The target was a eukaryotic tautomerase, and the binder was an antibody Fv made of a heavy and a light variable domain. The site was a largely helical part of the enzyme's surface, with some adjoining loop, where hydrophobic side chains lay among charged ones.

The target had this sequence: MPTVTIDTSATIADTAVPELINAMSLVLSKAAGAPPEHVHINLRTACTMTWGSKLGGRDGNPHTAQLRLTLGSPLEAAPKNAIITGICELLAPHVPKASTQFYFENVSIDNLAIDGLLLPDLIARDAPKA

The starting Fv had these sequences: VH: QVQLQQSGAELVKPGASVKLSCKASGYTFTKYLMYWVKQRPGQGLEWIGEIFPFNDDINFNEKFKSKATLTVDKSSSTAYMQLSSLTSEDSAVYYCTRYNSDSYWGQGTLVTVSA VL: DIQMTQSPASLSVSVGETVTITCRASENIMFNLAWYQQKQGKSPQLLVYAASKLADGVPSRFSGSGSGTQYSLKINSLQSEDFGSYYCQHYSKYPNTFGGGTKLEIK

Co-folded model of the target and the binder:
């Protein structure tokens, strides 16, 4: 289950957020090989952030964004590039690509929990009966 | 309001091709996935495949990969599905639907393949 | 591909009865399951997503449940407008296959 936290200094209109998130989920889904429903996005806008030691989006300084992607296994360069290109294009109305940073991190499924269980325990609980 | 308006019924001969259209309105066409679904008379639903208009990414049910071609025209907000080498097995209602949000389906296009 | 086995294939019931329709997936689908209703001559409409969440405007007499490979749609106190066909669909991985459907008919 890919998880993405996005921090940006930019303000994004509430009416534009649903379609933006949906499109981002589809870009991530294709590249990570997971259904869009397995992609989870935290979008935080209007953040106090610096770029080049100045506040993003103030006094002529560009807006900035940081994306932290948590994945169950490492991606090859081509899928990473697809994510970077697609997300930068989707964010382009709000944040220049030159001030958009991406961090790719990996977390074993053994360290993921949902429904009050570690993922391996959840899978074992819900396995088909013999 | 979100609407998916599909092209009209088709009566075609075996071996021909047909191109079905699905015109979207009321939302940003490039930001949502478009699904295609087949329903033969008196039978259930089959997922044919999907296209993401943002970048033309396509995923197919392997069963339909050689039968169907999915395209979009961003300028007209229209998705297309071409069905080739038609046989009687292709006689069905075909739906387009906007995936991963509310339930928005086209009205369906009846394709009848008859000698 | 994940196979979805939906049962029963058809059901003849009276208004006011409680109905349960089931879907079994050939592997764990992690709550990635939707239920659709299709009335005669109409397009399918979403009832339930994420196994248990009602779509907007769906009456509370509908409920979804299940986990892993076993999922159910329950209709309490059946109404005359509830007759039609019902389909489950998983979206855990490609292809996002449908169950075979359940036709709900007036007894």
């Amino acid at each position: 289950m890919p998880t993405v936290t996005i921090d940006t200094s930019a303000t994004i209109a509430d009416t534009a957020v649903p379609e933006l998130i949906n499109a981002m989920s589809l870009v991530l889904s294709k590249a990570a090989g997971a259904p869009p429903e397995h992609v989870h996005i935290n979008l935080r806008t209007a953040c106090t952030m610096t770029w080049g030691s100045k506040l993003g989006g103030r006094d002529g300084n560009p807006h900035t964004a940081q994306l932290r992607l948590t994945l169950g296994s490492p991606l090859e360069a081509a899928p990473k590039n697809a994510i970077i290109t697609g997300i930068c294009e989707l964010l382009a109305p709000h944040v220049p690509k030159a001030s958009t940073q991406f961090y790719f991190e990996n977390v074993s499924i053994d360290n993921l929990a949902i429904d009050g269980l570690l993922l391996p325990d959840l899978i074992a609980r819900d396995a088909p009966k013999a | 309001q979100v609407q998916l308006q599909q092209s009209g019924a088709e009566l075609v001969k075996p071996g021909a091709s047909v191109k079905l259209s699905c015109k979207a309105s009321g939302y940003t066409f490039t930001k949502y996935l478009m699904y295609w679904v087949k329903q033969r008379p008196g039978q259930g639903l089959e997922w044919i495949g999907e296209i993401f208009p943002f970048n033309d990414d396509i995923n197919f049910n392997e069963k339909f990969k050689s039968k169907a071609t999915l395209t979009v025209d961003k300028s007209s907000s229209t998705a297309y599905m071409q069905l080739s080498s038609l046989t009687s097995e292709d006689s069905a209602v075909y739906y387009c639907t906007r995936y991963n949000s509310d339930s928005y389906w086209g009205q369906g296009t009846l394709v009848t393949v008859s000698a | 591909d994940i196979q979805m086995t939906q049962s029963p294939a058809s059901l003849s019931v009276s208004v006011g009865e409680t109905v349960t329709i089931t879907c079994r997936a050939s592997e764990n689908i992690m709550f990635n399951l939707a239920w659709y209703q299709q009335k005669q001559g109409k397009s399918p409409q979403l009832l339930v997503y994420a196994a248990s969440k009602l779509a907007d405007g769906v009456p509370s007499r509908f409920s979804g449940s299940g986990s892993g490979t076993q999922y159910s749609l329950k209709i309490n106190s059946l109404q005359s407008e509830d007759f039609g066909s019902y389909y489950c669909q998983h979206y855990s991985k490609y292809p996002n296959t449908f169950g075979g459907g359940t036709k709900l008919e007036i007894k």

Every structure described here was computed, and every effect on binding is a prediction rather than a measurement. Antibody residues carry the prefix H: or L: for the heavy or light chain and are numbered sequentially along each chain, while target residues have no prefix. Each trial was made on, and compared with, the working design, meaning the best one found up to that point.

In the starting model, the heavy chain's first two binding loops, CDR-H1 and CDR-H2, lay along the helical stretch from Glu19 to Lys30 and reached across to Leu90. CDR-H3 and the light chain met Glu37 and His38, and the light chain extended toward Leu122 and Pro128.

The first trial, H:Phe52→Ile in CDR-H2, was predicted to be harmful. The phenylalanine had rested against Ala23 and Leu26, a turn apart on the target helix, and with isoleucine the Fv could not be placed reliably. Both side chains are hydrophobic, so the loss probably reflected the size or shape of the flat ring.

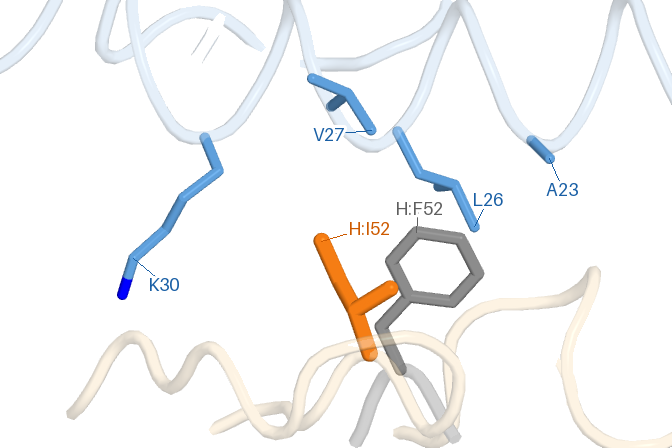
H:Phe52→Ile beside Ala23, Leu26, Val27 and Lys30, with the old side chain in gray, the new one in orange and target residues in blue. Throughout, dashed lines are the polar contacts of just the one model drawn; only those that persist from model to model count as bonds in the text.

With H:Leu33→Phe in CDR-H1, the modelled interaction got weaker. The leucine had touched Leu26, whereas the variant had no dependable binding arrangement. A larger ring may have been hard to accommodate there, although no new contacts could be read to confirm this.

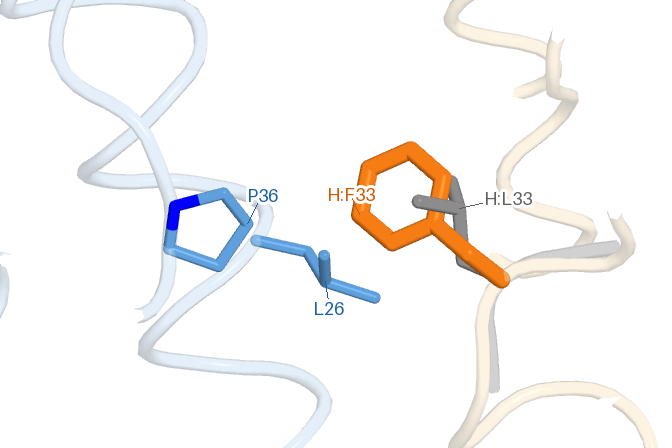
H:Leu33→Phe near Leu26 and Pro36, with the variant laid onto the working design's pose.

The mutation H:Asn59→Leu in CDR-H2 was predicted to be harmless, but brought no gain. The asparagine had only grazed Lys30. Leucine settled against that side chain, and H:Glu50 formed a salt bridge with the same lysine. These added contacts did not translate into a better design, and the mutation was not kept.

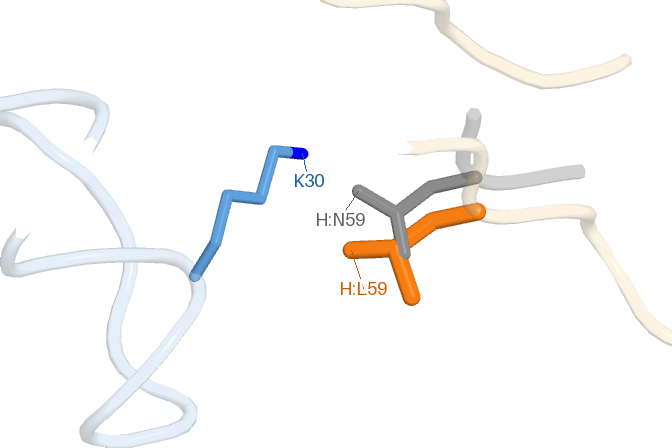
H:Asn59→Leu next to Lys30.

The next trial, H:Leu33→Ile, weakened the modelled interaction. Leucine's contact with Leu26 gave way to a complex of uncertain geometry. Isoleucine has the same volume as leucine but branches closer to the backbone, which suggested that hydrophobicity and size were not enough to suit this position.

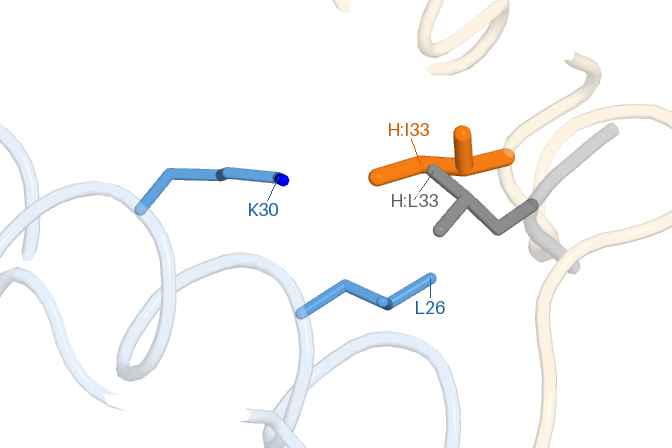
H:Leu33→Ile beside Leu26 and Lys30.

At the neighbouring CDR-H1 position, H:Tyr32→His was predicted to be harmful. The tyrosine had lain against Glu19 and Asn22, and the histidine variant yielded no trustworthy model of the complex. The smaller, more polar ring may have covered that part of the helix less well.

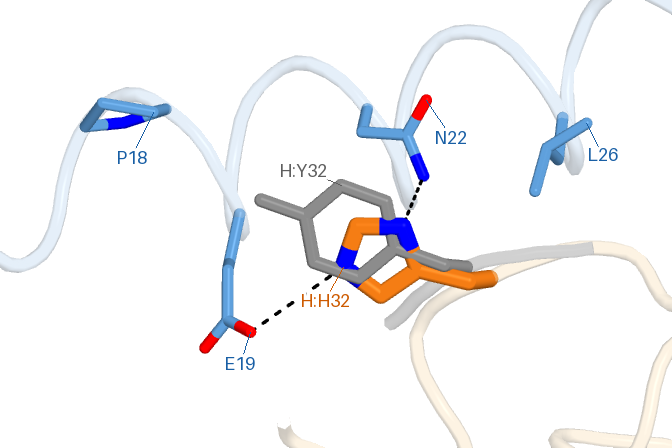
H:Tyr32→His among Pro18, Glu19, Asn22 and Leu26.

When H:Phe54→Lys was tried in CDR-H2, the modelled interaction got weaker. The ring had bridged two helical segments, touching Val27 on one and Gly86, Glu89 and Leu90 on the other. Lysine might in principle have paired with Glu89, but no convincing docked position emerged. A flexible, charged chain was probably a poor substitute for a broad nonpolar face.

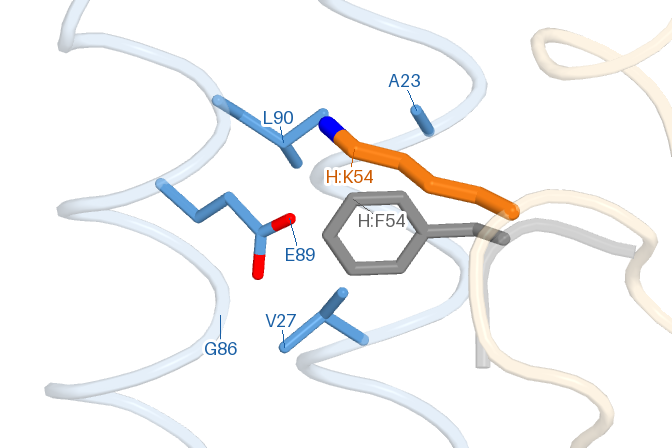
H:Phe54→Lys, laid onto the working design's pose, near Ala23, Val27, Gly86, Glu89 and Leu90.

In CDR-L1, L:Phe31→Tyr was predicted to be harmful. The phenylalanine had made only glancing contact with Asp115, yet adding a hydroxyl left the placement of the Fv in doubt. The contacts did not explain this result.

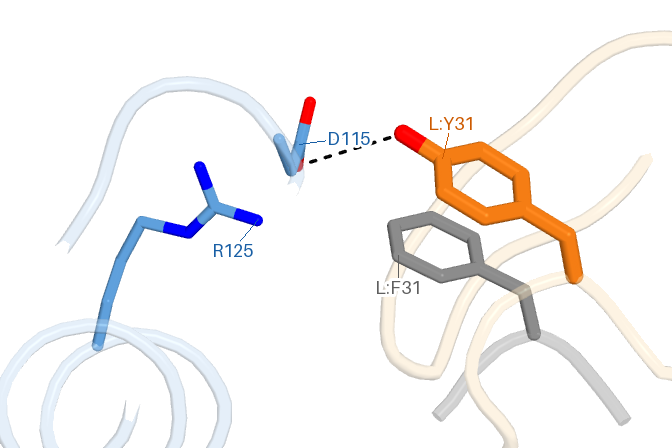
L:Phe31→Tyr near Asp115 and Arg125.

The double mutation H:Leu33→Val/H:Asn100→Tyr gave a weaker modelled interaction. Previously the leucine had met Leu26, and the asparagine, in CDR-H3, had just brushed Asn22. The variant could not be docked with any certainty. Valine branches near the backbone as isoleucine does, and tyrosine adds considerable bulk, but the blame could not be assigned to either mutation alone.

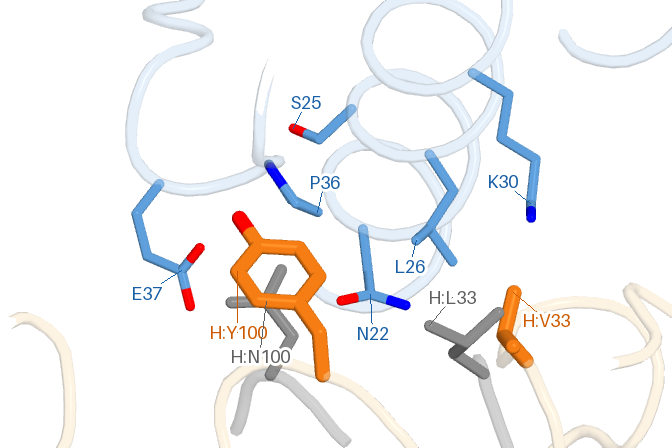
H:Leu33→Val/H:Asn100→Tyr with Asn22, Ser25, Leu26, Lys30, Pro36 and Glu37.

The mutation H:Phe52→Leu was predicted to be harmful. Where the ring had covered Ala23 and Leu26, leucine left no well-defined interface. Two differently branched aliphatic side chains had now fared poorly here, strengthening the inference that this helical surface suited an aromatic ring.

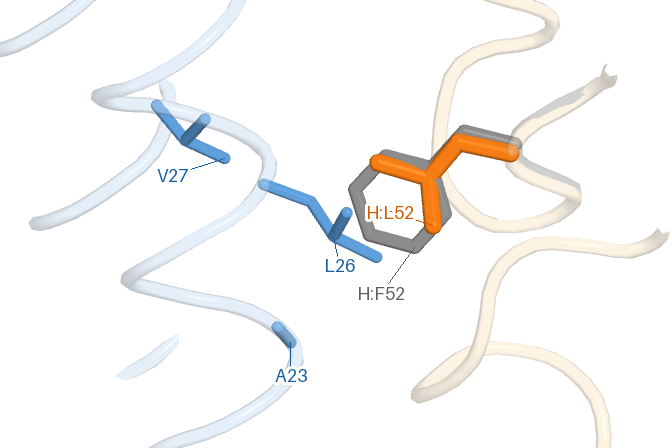
H:Phe52→Leu, laid onto the working design's pose, beside Ala23, Leu26 and Val27.

With H:Phe54→Ala, the modelled interaction became weaker. A methyl group could hardly span the space that phenylalanine had filled between Val27, Gly86, Glu89 and Leu90, and the binding arrangement was unresolved. Since both a long charged residue and a small neutral one had lost ground, the missing ring was the simplest common explanation.

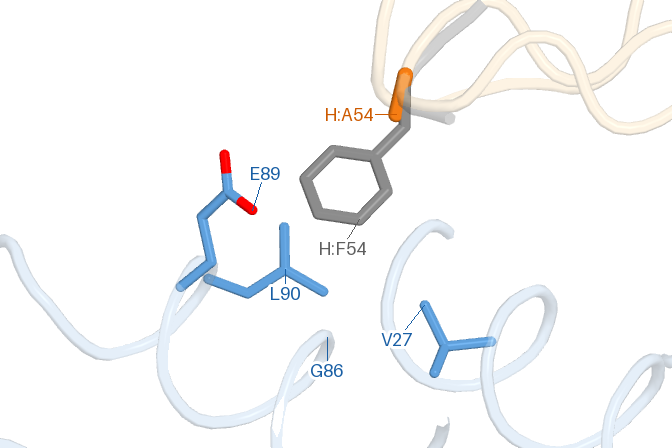
H:Phe54→Ala, laid onto the working design's pose, near Val27, Gly86, Glu89 and Leu90.

The next trial, H:Leu33→Asp, was predicted to be helpful. Aspartate kept the contact with Leu26 and added a salt bridge to Lys30. That lysine also paired with H:Glu50 and came against the ring of H:Phe52. Meanwhile H:Tyr99 lost its hydrogen bond and packing with Glu37, and L:Met30 drew away from Leu122.

Position 33 had looked like a hydrophobic position, but it lay within reach of a positive charge that none of the nonpolar replacements could complement. The H:Glu50 salt bridge had appeared earlier without benefit, so the aspartate's own pairing was the likelier source of the gain. This variant became the working design.

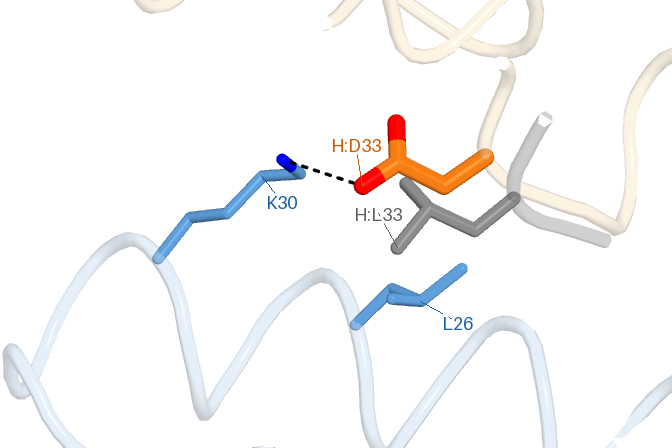
H:Leu33→Asp beside Leu26 and Lys30.

With H:Asp33→Gly/L:Tyr91→Trp, the modelled interaction got much weaker. The aspartate had engaged Leu26 and Lys30, and the tyrosine, in CDR-L3, had rested against Pro35 and Glu37. No credible complex was obtained for the variant. Glycine removed the charged side chain altogether and tryptophan may have crowded the target, but the trial could not separate these effects.

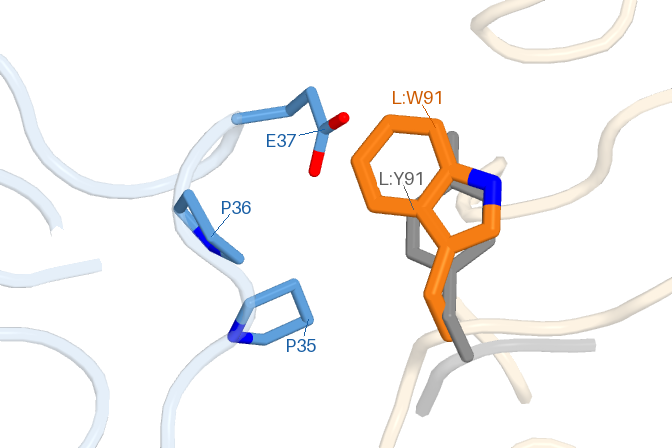
L:Tyr91→Trp near Pro35, Pro36 and Glu37, with the variant laid onto the working design's pose.

The pair L:Met30→Trp/L:Tyr91→Ser was predicted to be helpful. The methionine, in CDR-L1, had by now only skimmed His38 and Leu119, whereas tryptophan fitted against both and reached Leu122 and Ile123 as well. Serine gave up most of the tyrosine's contact with Pro35 and Glu37, and L:Tyr94 gained a hydrogen bond to Lys30. A broad indole ring is well suited to a patch of aliphatic side chains, but neither mutation was tested alone, so the credit belonged to the pair. Both were carried forward.

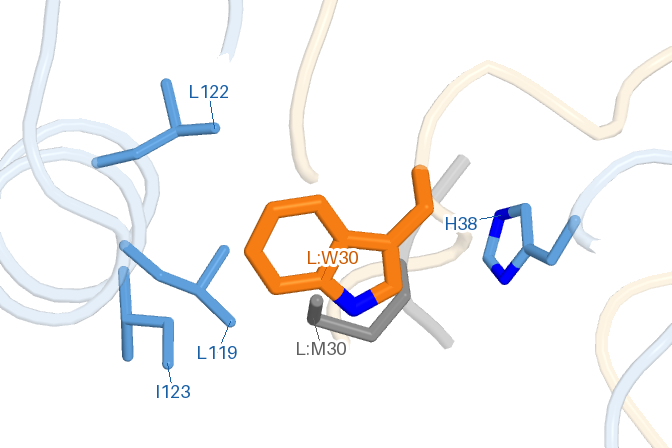
L:Met30→Trp among His38, Leu119, Leu122 and Ile123.

Nearby in CDR-L1, L:Asn32→Val made the modelled interaction stronger. The asparagine had touched Pro35 and His38 and formed a hydrogen bond with the histidine. Valine gave up that bond, kept both neighbours and added contact with Glu37. A polar group must shed water to enter an interface, so its hydrogen bond may bring little net benefit, and a compact nonpolar side chain apparently served better here. Valine joined the working design.

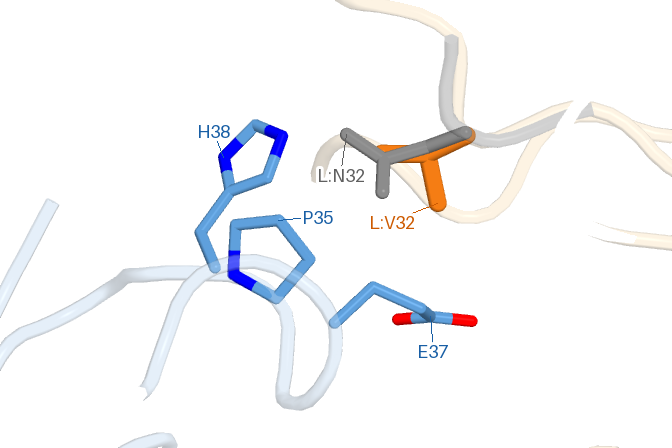
L:Asn32→Val beside Pro35, Glu37 and His38.

The mutation L:Phe31→Lys was predicted to be harmless, leaving the modelled interaction about the same. The phenylalanine had no consistent target contact in the working design, and lysine came only fleetingly against Asp115, without forming a salt bridge. Elsewhere L:Ser67 gained a hydrogen bond to Asp126 and the framework residue L:Thr69 met Pro128. These peripheral contacts brought no evident advantage, and phenylalanine was retained.

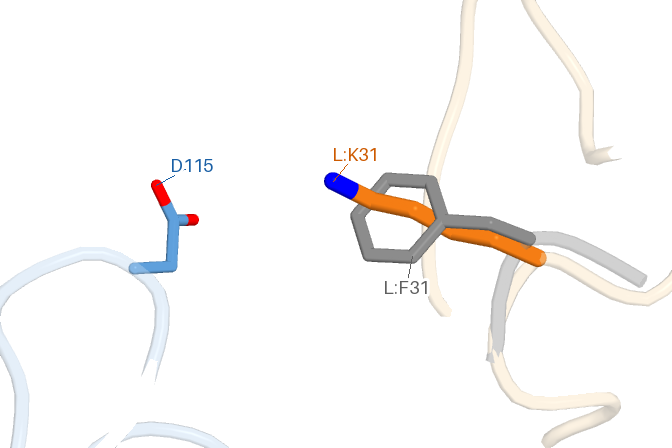
L:Phe31→Lys near Asp115.

In CDR-H1, H:Lys31→His was predicted to be helpful. Both residues lay against Glu19, Ala23 and Leu90, and both made a backbone hydrogen bond to Asn22, so the contacts alone did not account for the gain. The lysine's original salt bridge to Glu19 was already absent from the working design, and a more rigid ring may have filled the same space at less cost in flexibility. The histidine was kept.

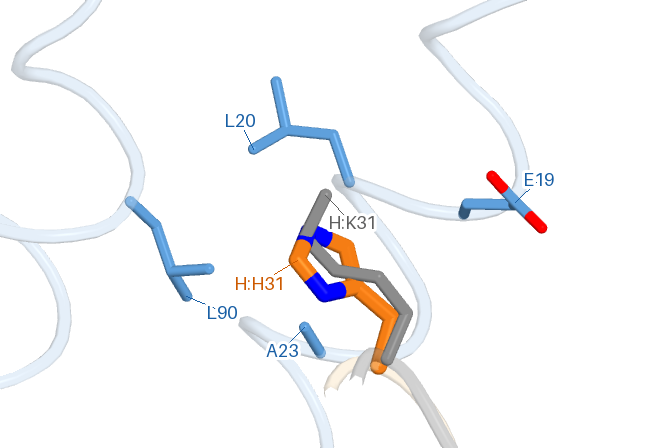
H:Lys31→His among Glu19, Leu20, Ala23 and Leu90.

The best design overall thus carried H:Lys31→His/H:Leu33→Asp/L:Met30→Trp/L:Asn32→Val/L:Tyr91→Ser. Its modelled interaction was much stronger than that of the starting Fv, and its interface was predicted with confidence. In this model H:Tyr99 again formed a hydrogen bond with Glu37, H:Thr28 was hydrogen bonded to Glu19, and the backbone of L:Trp30 bonded to His38.

The final Fv had these sequences: VH: QVQLQQSGAELVKPGASVKLSCKASGYTFTHYDMYWVKQRPGQGLEWIGEIFPFNDDINFNEKFKSKATLTVDKSSSTAYMQLSSLTSEDSAVYYCTRYNSDSYWGQGTLVTVSA VL: DIQMTQSPASLSVSVGETVTITCRASENIWFVLAWYQQKQGKSPQLLVYAASKLADGVPSRFSGSGSGTQYSLKINSLQSEDFGSYYCQHSSKYPNTFGGGTKLEIK

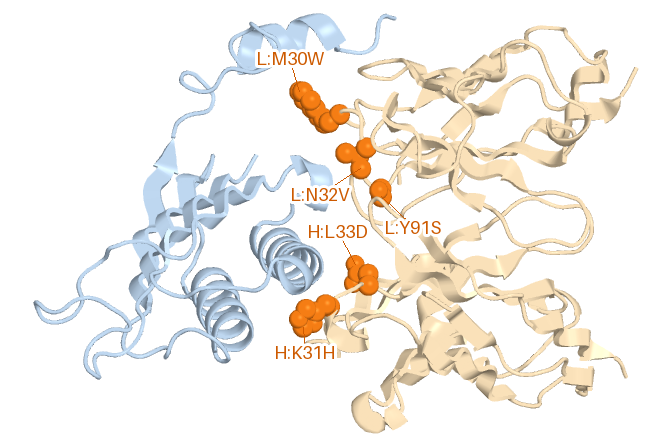
The whole final complex, with the target in pale blue, the Fv in pale orange and the side chains that differ from the start as orange spheres.

Taken together, the predictions favored aromatic cover along the target's helices: histidine at H:31 against Glu19, Ala23 and Leu90, tyrosine at H:32 against Glu19 and Asn22, phenylalanine at H:52 over Ala23 and Leu26, and phenylalanine at H:54 between Val27 and Leu90. At Lys30 they favored a complementary charge from aspartate at H:33, with H:Glu50, H:Asp57 and L:Tyr94 also gathered around the lysine. On the light chain they favored a compact valine at L:32 against Pro35, Glu37 and His38. They also favored tryptophan at L:30 over Leu119, Leu122 and Ile123, tested only together with a small serine at L:91.

The predictions argued against giving up the rings at H:52 and H:54, shrinking the ring at H:32, placing phenylalanine or isoleucine at H:33, or putting tyrosine at L:31. The combination of glycine at H:33 with tryptophan at L:91 was especially disfavored. Extra contacts from leucine at H:59 or lysine at L:31 brought no predicted benefit, so matching shape and charge at the central positions appeared to matter more than simply touching more of the target.